# A nanobody on a helical face of a putative pterin-4-alpha-carbinolamine dehydratase

## The starting design and how it sits

The target is a putative pterin-4-alpha-carbinolamine dehydratase from *Pseudohongiella nitratireducens*; the sequence may be one domain of it. The binder is a nanobody of 120 residues. Both chains are numbered sequentially from their first residue, so the binder's numbers follow no antibody scheme.

Target sequence: MSEEPAKSELLAAQSCQPCRRDSKPLNQKELPAWLEKLPDWLVTHHEGVPRLQREFPFEDFTQGVAFADQLAALADENDHHPELLISWGCVSVRWWTHSINGLHANDFIMAAKTDLLFAS

Starting binder sequence: QVQLQESGGGLVQPGGSLRLSCAASGSIRRVFSMGWYRQAPGKQREQVATINLIGITRYADSVKGRFTISRDNAKNTVYLQMNSLKPEDTAVYYCNAKAITTSQTYENSWGQGTQVTVSS

In silico complex, binder last:
């Protein structure tokens, strides 16, 4: 039995770091290495701002709400919070960092933690 | 350091039932997934059933309808109710937990195993 963790699991174990207002967003050269660790996540744009997004399927609305509740607790623990859209059978999760109007390592760390909540 | 302790194995006649339990202990921040795997002599270890933090389950085809996994998140304990047991279910059953420790390390932890023998 292999005990070596996946890249996403290693990322999920990391702690978010405070993000300074003068921090620069991750640049185009950096993004591919981060995205490789998170194959189910896509970068989308809203009003020119990149966001790390994934859609999570569920059997019904209540299951999605339970997922969102656990994600809220995780977000509070890490002092970094997502945008959530809860629909019947689906929760859309978006990570991005408001203070830098873009993507930070913390968004990828939180996305990896989000994946752990969903995995079985 | 996450430790897993299985219990509930034993000898049972075909058609009988057993209930396995496994408790996770140690320096645990969050247990995302728990489950049961089994290994018969001369065979590869195979997944039997898993359950994640929000209650989503996955079963091997060979046990669907006969085995039920459940989880008590407050106790970090997983249970496997095994009904309608067959000689083919004879194996060592291993508990598995995927967790993040209080030292922020990802661990994919295994119990020592409990023998289930289905024989007349």
């Amino acid at each position: 039995m292999s005990e070596e963790p996946a890249k996403s699991e290693l990322l999920a174990a990391q702690s978010c770091q405070p993000c300074r207002r003068d921090s620069k967003p991750l640049n185009q050269k950096e993004l591919p290495a981060w995205l490789e660790k998170l194959p189910d996540w896509l970068v989308t744009h809203h009003e020119g701002v990149p966001r790390l997004q994934r859609e999570f399927p569920f059997e019904d609305f209540t299951q999605g709400v339970a997922f969102a509740d656990q994600l809220a607790a995780l977000a509070d623990e890490n002092d970094h919070h997502p945008e959530l859209l809860i629909s019947w059978g689906c929760v859309s999760v978006r990570w991005w960092t408001h203070s830098i109007n873009g993507l930070h390592a913390n968004d990828f760390i939180m996305a990896a933690k989000t994946d752990l909540l969903f995995a079985s | 350091q996450v430790q897993l302790q299985e219990s509930g194995g034993g000898l049972v006649q075909p058609g009988g039932s057993l209930r396995l339990s496994c408790a996770a202990s140690g320096s645990i921040r969050r247990v995302f997934s728990m489950g049961w795997y089994r290994q018969a002599p001369g065979k590869q270890r195979e997944q039997v059933a898993t359950i994640n933090l929000i209650g989503i389950t996955r079963y091997a085809d060979s046990v669907k309808g006969r085995f039920t996994i459940s989880r008590d998140n407050a106790k970090n304990t997983v249970y496997l109710q095994m009904n309608s047991l067959k000689p083919e279910d004879t194996a060592v059953y291993y508990c598995n937990a995927k967790a993040i420790t209080t030292s922020q390390t990802y661990e994919n932890s295994w119990g020592q195993g409990t023998q289930v023998t289905v024989s007349s």

Every structure and every effect on binding described here is the output of a structure prediction model; none was measured in a laboratory.

In the predicted complex, the binder's three loops cover a largely nonpolar surface made of target helices and the chain's C-terminal end. In CDR1, R30 forms a salt bridge with the target's E77, F32 lies against L116 and L117, and S33 meets S120. In CDR2, the N52 side chain hydrogen-bonds to the backbone of F118 and A119, while L53, I54 and I56 cover F58, Q63, F67 and Q70. In CDR3, I100 sits on A13 and L116, Q104 hydrogen-bonds to S15, and Y106 rests on P5 and E9, with a hydrogen bond to E9. This design is the first reference; a variant replaces it only if its predicted binding is better.

## CDR1 and CDR2 at the target's C-terminal end

The variant with F to A at position 32 and N to Q at position 52 probably binds far less strongly, by the model's estimate. In the reference, F32 covers the target's L116 and L117, and N52 holds the backbone of F118 and A119. With both swaps the model finds no dependable placement for the binder. Alanine offers much less nonpolar surface than phenylalanine, which may contribute, but the pair cannot be separated. The reference stays.

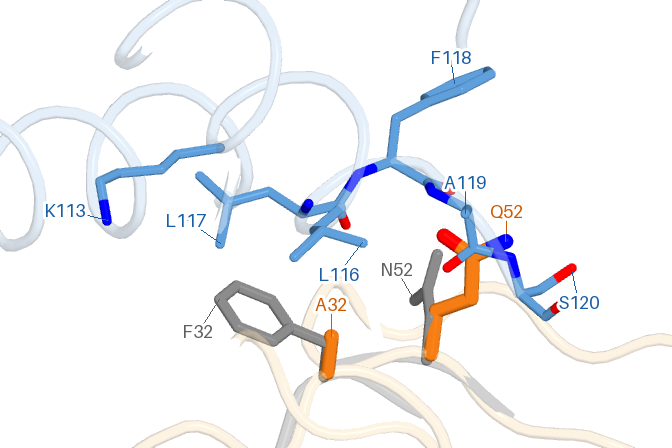
F32A and N52Q laid onto the earlier design's pose near L116, L117, F118 and A119, with old side chains gray, new ones orange and target residues blue. Each close-up shows one of several predicted models, with close polar atoms joined by dashes; some don't hold up in repeat predictions, and the text doesn't count them.

## The edge of CDR3 and two isoleucines

The N to H at position 108 variant is set against the reference, and its predicted binding to the target is found to be inferior. N108 makes only marginal contact with the target's E3, and H108 comes without a reliable pose. So slight a contact does not explain the loss. The reference is unchanged.

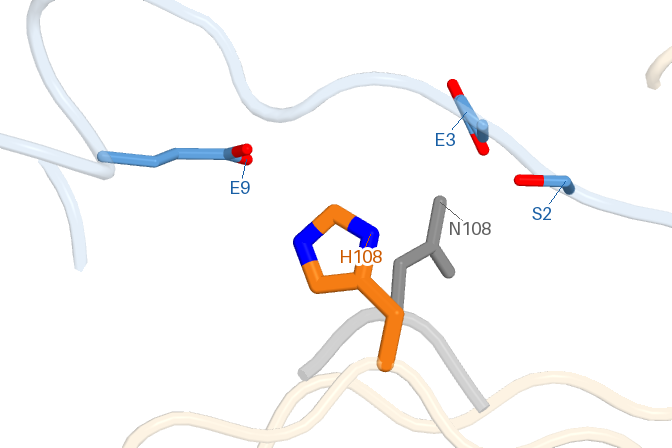
Close-up of N108H with target residues S2, E3 and E9.

Seemingly, the predicted affinity of the variant with I to Y at positions 56 and 100 is far lower than the reference's. I56 sits on the target's F58 and Q63, and I100 on A13 and L116; once both are tyrosine, neither contact can be read with confidence. Tyrosine is bulkier than isoleucine and carries a polar hydroxyl, so one or both sites may lack room for it. Which swap matters more is unknown, and both isoleucines remain.

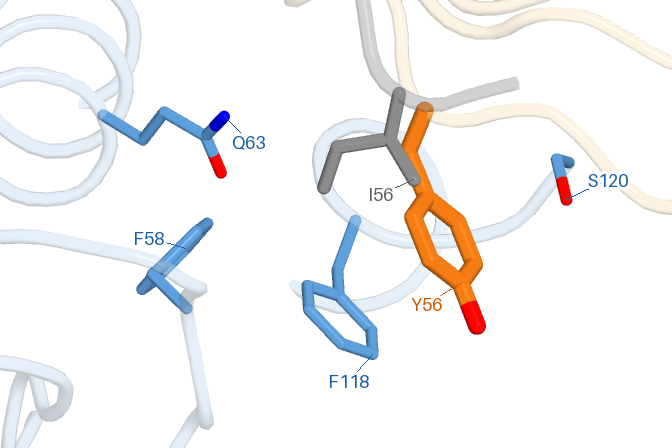
Close-up of I56Y with target residues F58, Q63, F118 and S120.

## The arginines and the tip of CDR2

R to Q at position 30 with I to L at position 54, applied to this binder, is predicted to yield a looser binder of the target. R30 pairs with the target's E77, and I54 lies on F67 and Q70. Glutamine has no charge with which to keep the salt bridge, a likely part of the cost, though the leucine swap may share it. The variant's pose is uncertain, and the reference stands.

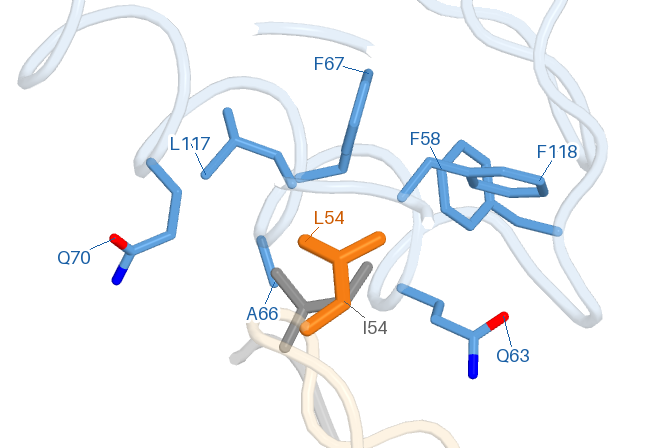
I54L laid onto the earlier design's pose, with target residues F58, A66, F67, Q70 and L117.

Taken alone, the R to S at position 58 variant may well bind the target far less tightly than the reference, according to the model. R58 only grazes the target's S120, and S58 has no trustworthy pose. The contacts give no reason for so large a drop. R58 is kept.

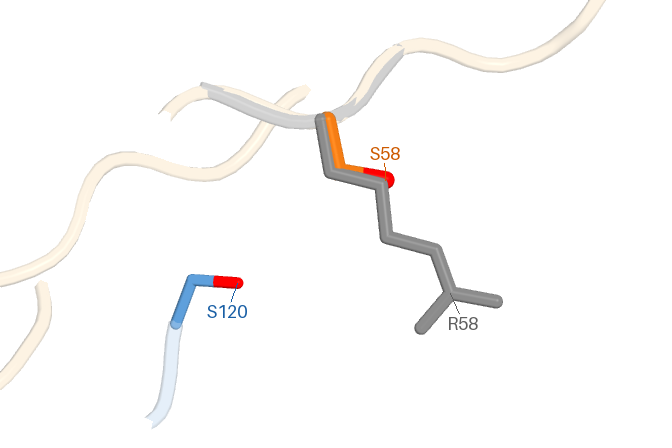
R58S laid onto the earlier design's pose beside target residue S120.

The R to G at position 30 variant probably binds less strongly, again as a prediction. Here position 30 changes by itself. Glycine has no side chain to meet the target's E77, so loss of the salt bridge is a reasonable explanation, although the variant's own pose is too uncertain to show it. The reference keeps R30.

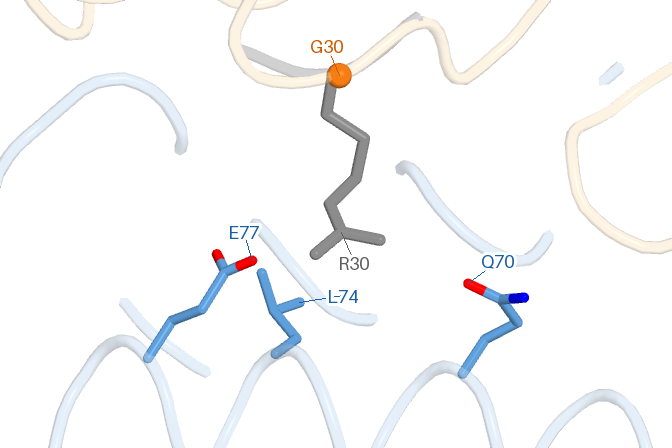
R30G laid onto the earlier design's pose near target residues Q70, L74 and E77.

## CDR3 against the first helix

The Y to F at position 106 variant is set against the reference, and its predicted binding to the target is found to be far superior. Y106 touches the target's P5 and E9 and hydrogen-bonds to E9. F106 gives up that hydrogen bond, still covers P5 and E9, and adds L116. Phenylalanine keeps the aromatic ring without the polar hydroxyl, which probably suits a site lined by proline and leucine. This variant becomes the new reference, so Y106F is carried forward.

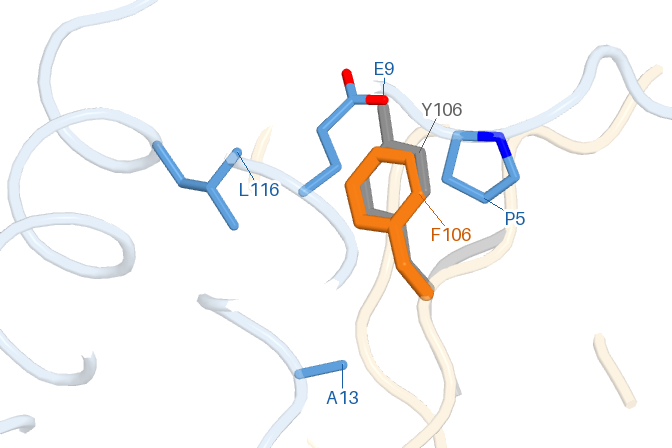
Close-up of Y106F with target residues P5, E9, A13 and L116.

## CDR2 on the central helix, and Q104

Seemingly, the I to M at position 54 variant's predicted affinity for the target is far lower than the reference's. I54 now lies against F58, F67 and Q70 of the target; M54 has no pose worth trusting. Methionine is nonpolar too, so polarity is not the issue; its longer, more flexible chain may fill the site less well. I54 stays.

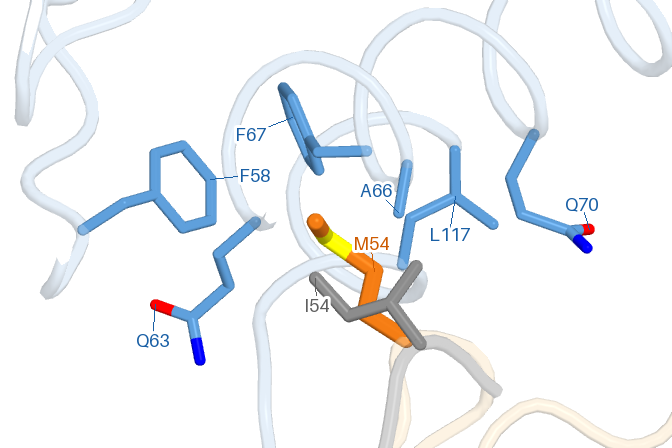
I54M laid onto the earlier design's pose, with target residues F58, A66, F67, Q70 and L117.

Q to K at position 104, applied to this binder, is predicted to yield a much looser binder of the target. Q104 hydrogen-bonds to the target's S15, a contact that cannot be confirmed for K104. Lysine brings a positive charge, and S15 has no negative charge to balance it, a possible reason for the loss. Q104 remains in the reference.

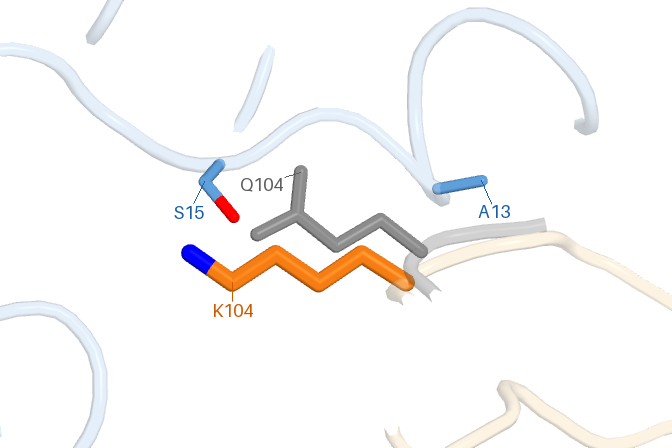
Q104K laid onto the earlier design's pose near target residues A13 and S15.

Taken alone, the I to T at position 56 variant may well bind the target far less tightly than the reference, in the model's view. I56 covers the target's F58 and Q63, whereas the placement of T56 is unclear. Threonine is smaller and more polar, so it probably covers the aromatic F58 less well. The reference does not change.

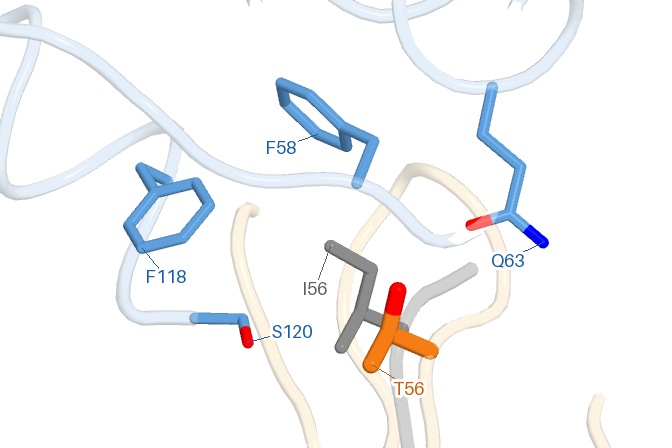
Close-up of I56T with target residues F58, Q63, F118 and S120.

## CDR1 and the CDR2 tip together

The variant with F to Y at position 32 and I to P at position 54 probably binds far more strongly, as predicted. Y32 keeps the contacts of F32 with the target's L116 and L117. I54 touched F58, F67 and Q70; P54 leaves F58 but reaches A66 and L117 while keeping F67 and Q70. Nearby, L53 gains L117, the K98 side chain gains a hydrogen bond to the backbone of S120, and N52 no longer packs on S120. Proline's rigid, nonpolar ring may suit this surface, but the two swaps came together and the gain cannot be assigned to either. Both enter the new reference.

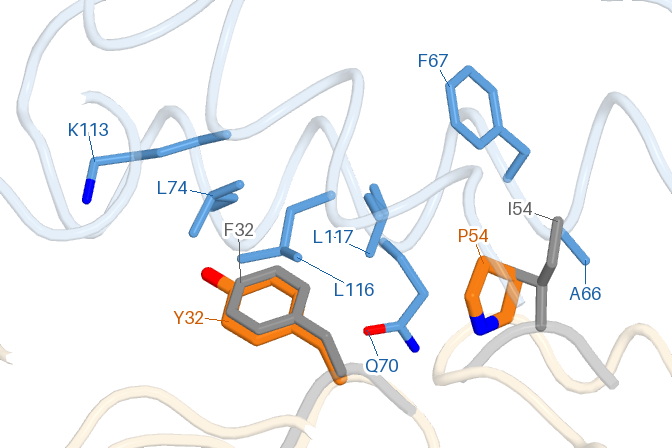
Close-up of F32Y and I54P with target residues A66, F67, Q70, L116 and L117.

## Position 106 again, and the end of CDR1

The F to R at position 106 variant is set against the reference, and its predicted binding to the target is found to be far inferior. F106 lies on P5, E9 and L116 of the target, and R106 has no confident position there. Although E9 is acidic, a charged side chain is probably a poor replacement for an aromatic ring beside P5 and L116. F106 is retained.

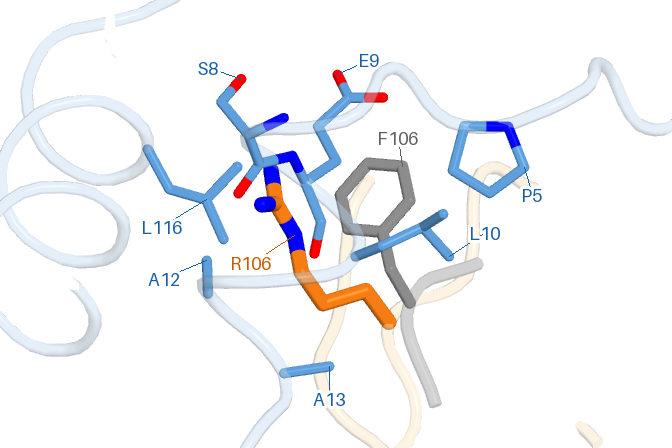
F106R laid onto the earlier design's pose, with target residues P5, E9, A13 and L116.

Seemingly, the S to P at position 33 variant's predicted affinity for the target is higher than the reference's. S33 scarcely meets the target's S120, while P33 packs against both A119 and S120. Elsewhere, R29 gains a salt bridge with E77, and K98 exchanges its hydrogen bond to the S120 backbone for a salt bridge with E9; N52 loses its hydrogen bond to the A119 backbone. Proline's larger nonpolar surface probably helps at this spot. S33P joins the reference.

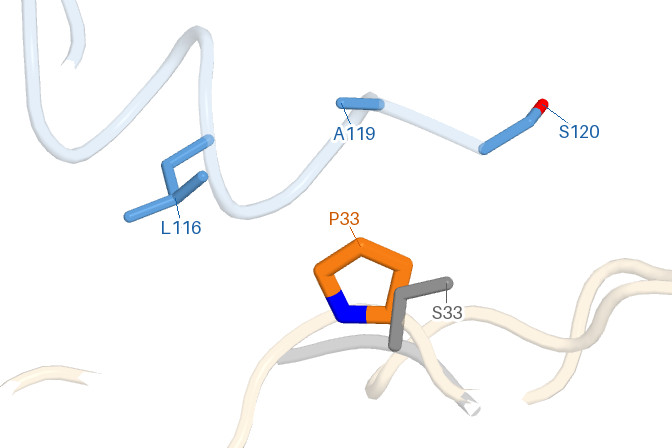
Close-up of S33P with target residues L116, A119 and S120.

## The CDR2 tip and position 105

P to L at position 54 with T to A at position 105, applied to this binder, is predicted to yield a looser binder of the target. L54 keeps the target's F67, Q70 and L117 but loses A66. Position 105 only brushes A13 before and after. R30 also loses its packing on L74, and L53 its packing on Q70. The reduced contact around CDR2 fits the result, though the two swaps are not separated. P54 and T105 stay.

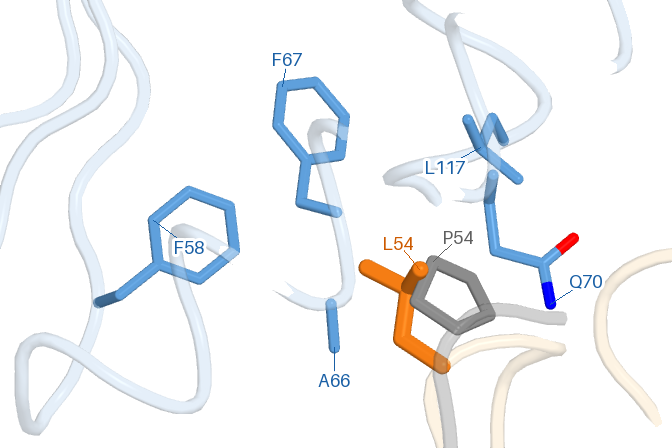
Close-up of P54L with target residues F58, A66, F67, Q70 and L117.

## The aromatic site in CDR3

Taken alone, the F to N at position 106 variant may well bind the target far less tightly than the reference, the model suggests. The contacts of F106 with P5, E9 and L116 have no reliable counterpart for N106. Asparagine is polar and smaller, a likely mismatch for the proline and leucine here. F106 stays.

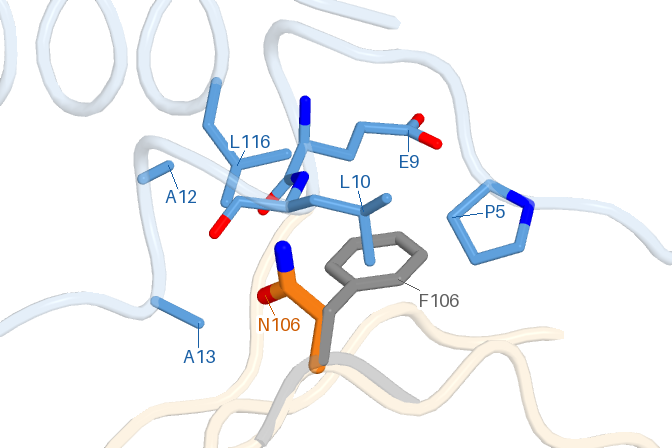
F106N laid onto the earlier design's pose, with target residues P5, E9, A13 and L116.

The F to S at position 106 variant probably binds far less strongly, by the same kind of prediction. The target's P5, E9 and L116 lose a partner that can be placed with confidence. Serine is small and polar, so it can offer little of the nonpolar cover that phenylalanine gives. The reference holds.

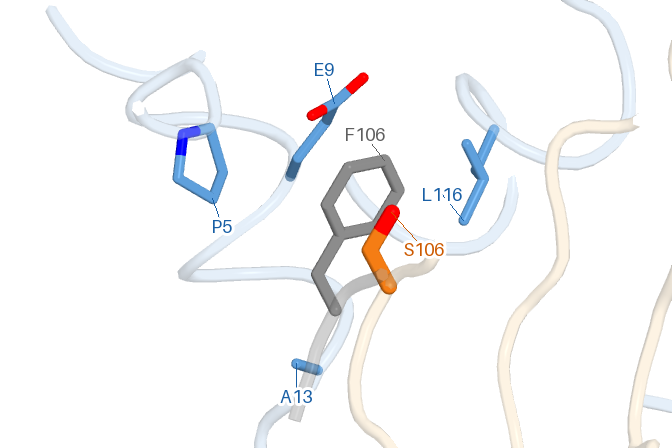
Close-up of F106S with target residues P5, E9, A13 and L116.

## The best design

The best design overall is the reference carrying Y106F, F32Y, I54P and S33P. Its predicted binding is far better than the starting design's, and its modelled interface is confident.

Final binder sequence: QVQLQESGGGLVQPGGSLRLSCAASGSIRRVYPMGWYRQAPGKQREQVATINLPGITRYADSVKGRFTISRDNAKNTVYLQMNSLKPEDTAVYYCNAKAITTSQTFENSWGQGTQVTVSS

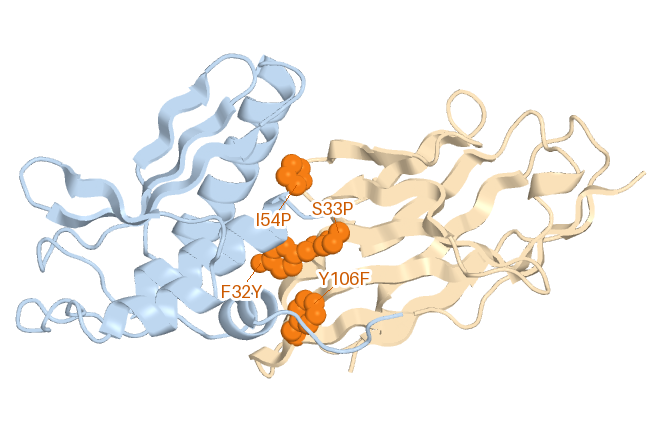
The whole final complex, with the target pale blue, the binder pale orange and the side chains that differ from the start shown as orange spheres.

## What this target wants from a binder

The predictions favor a nonpolar, well-fitted surface framed by a few charged and polar contacts. The clearest lesson is at binder position 106, beside the target's P5, E9 and L116: phenylalanine is preferred to tyrosine, and arginine, asparagine and serine all fare far worse than phenylalanine.

At position 54, over A66, F67, Q70 and L117, proline is in the best design, but it arrived with F32Y. Methionine alone is strongly disfavored, and leucine appears only in weaker variants that carry a second swap. Position 56 favors isoleucine over threonine against F58; tyrosine there was seen only alongside I100Y, so isoleucine at position 100 is a cautious choice. Position 33 favors proline over serine near A119 and S120. An aromatic residue at position 32 suits L116 and L117, though tyrosine's advantage over phenylalanine is not isolated.

Among the polar positions, arginine at 30 is favored opposite E77, and glutamine at 104 is favored over lysine beside S15. R58 and N108 are also best left alone, though their contacts do not show why. Above all, the predictions advise against polar or charged replacements at position 106, and against giving up the positive charge that faces E77.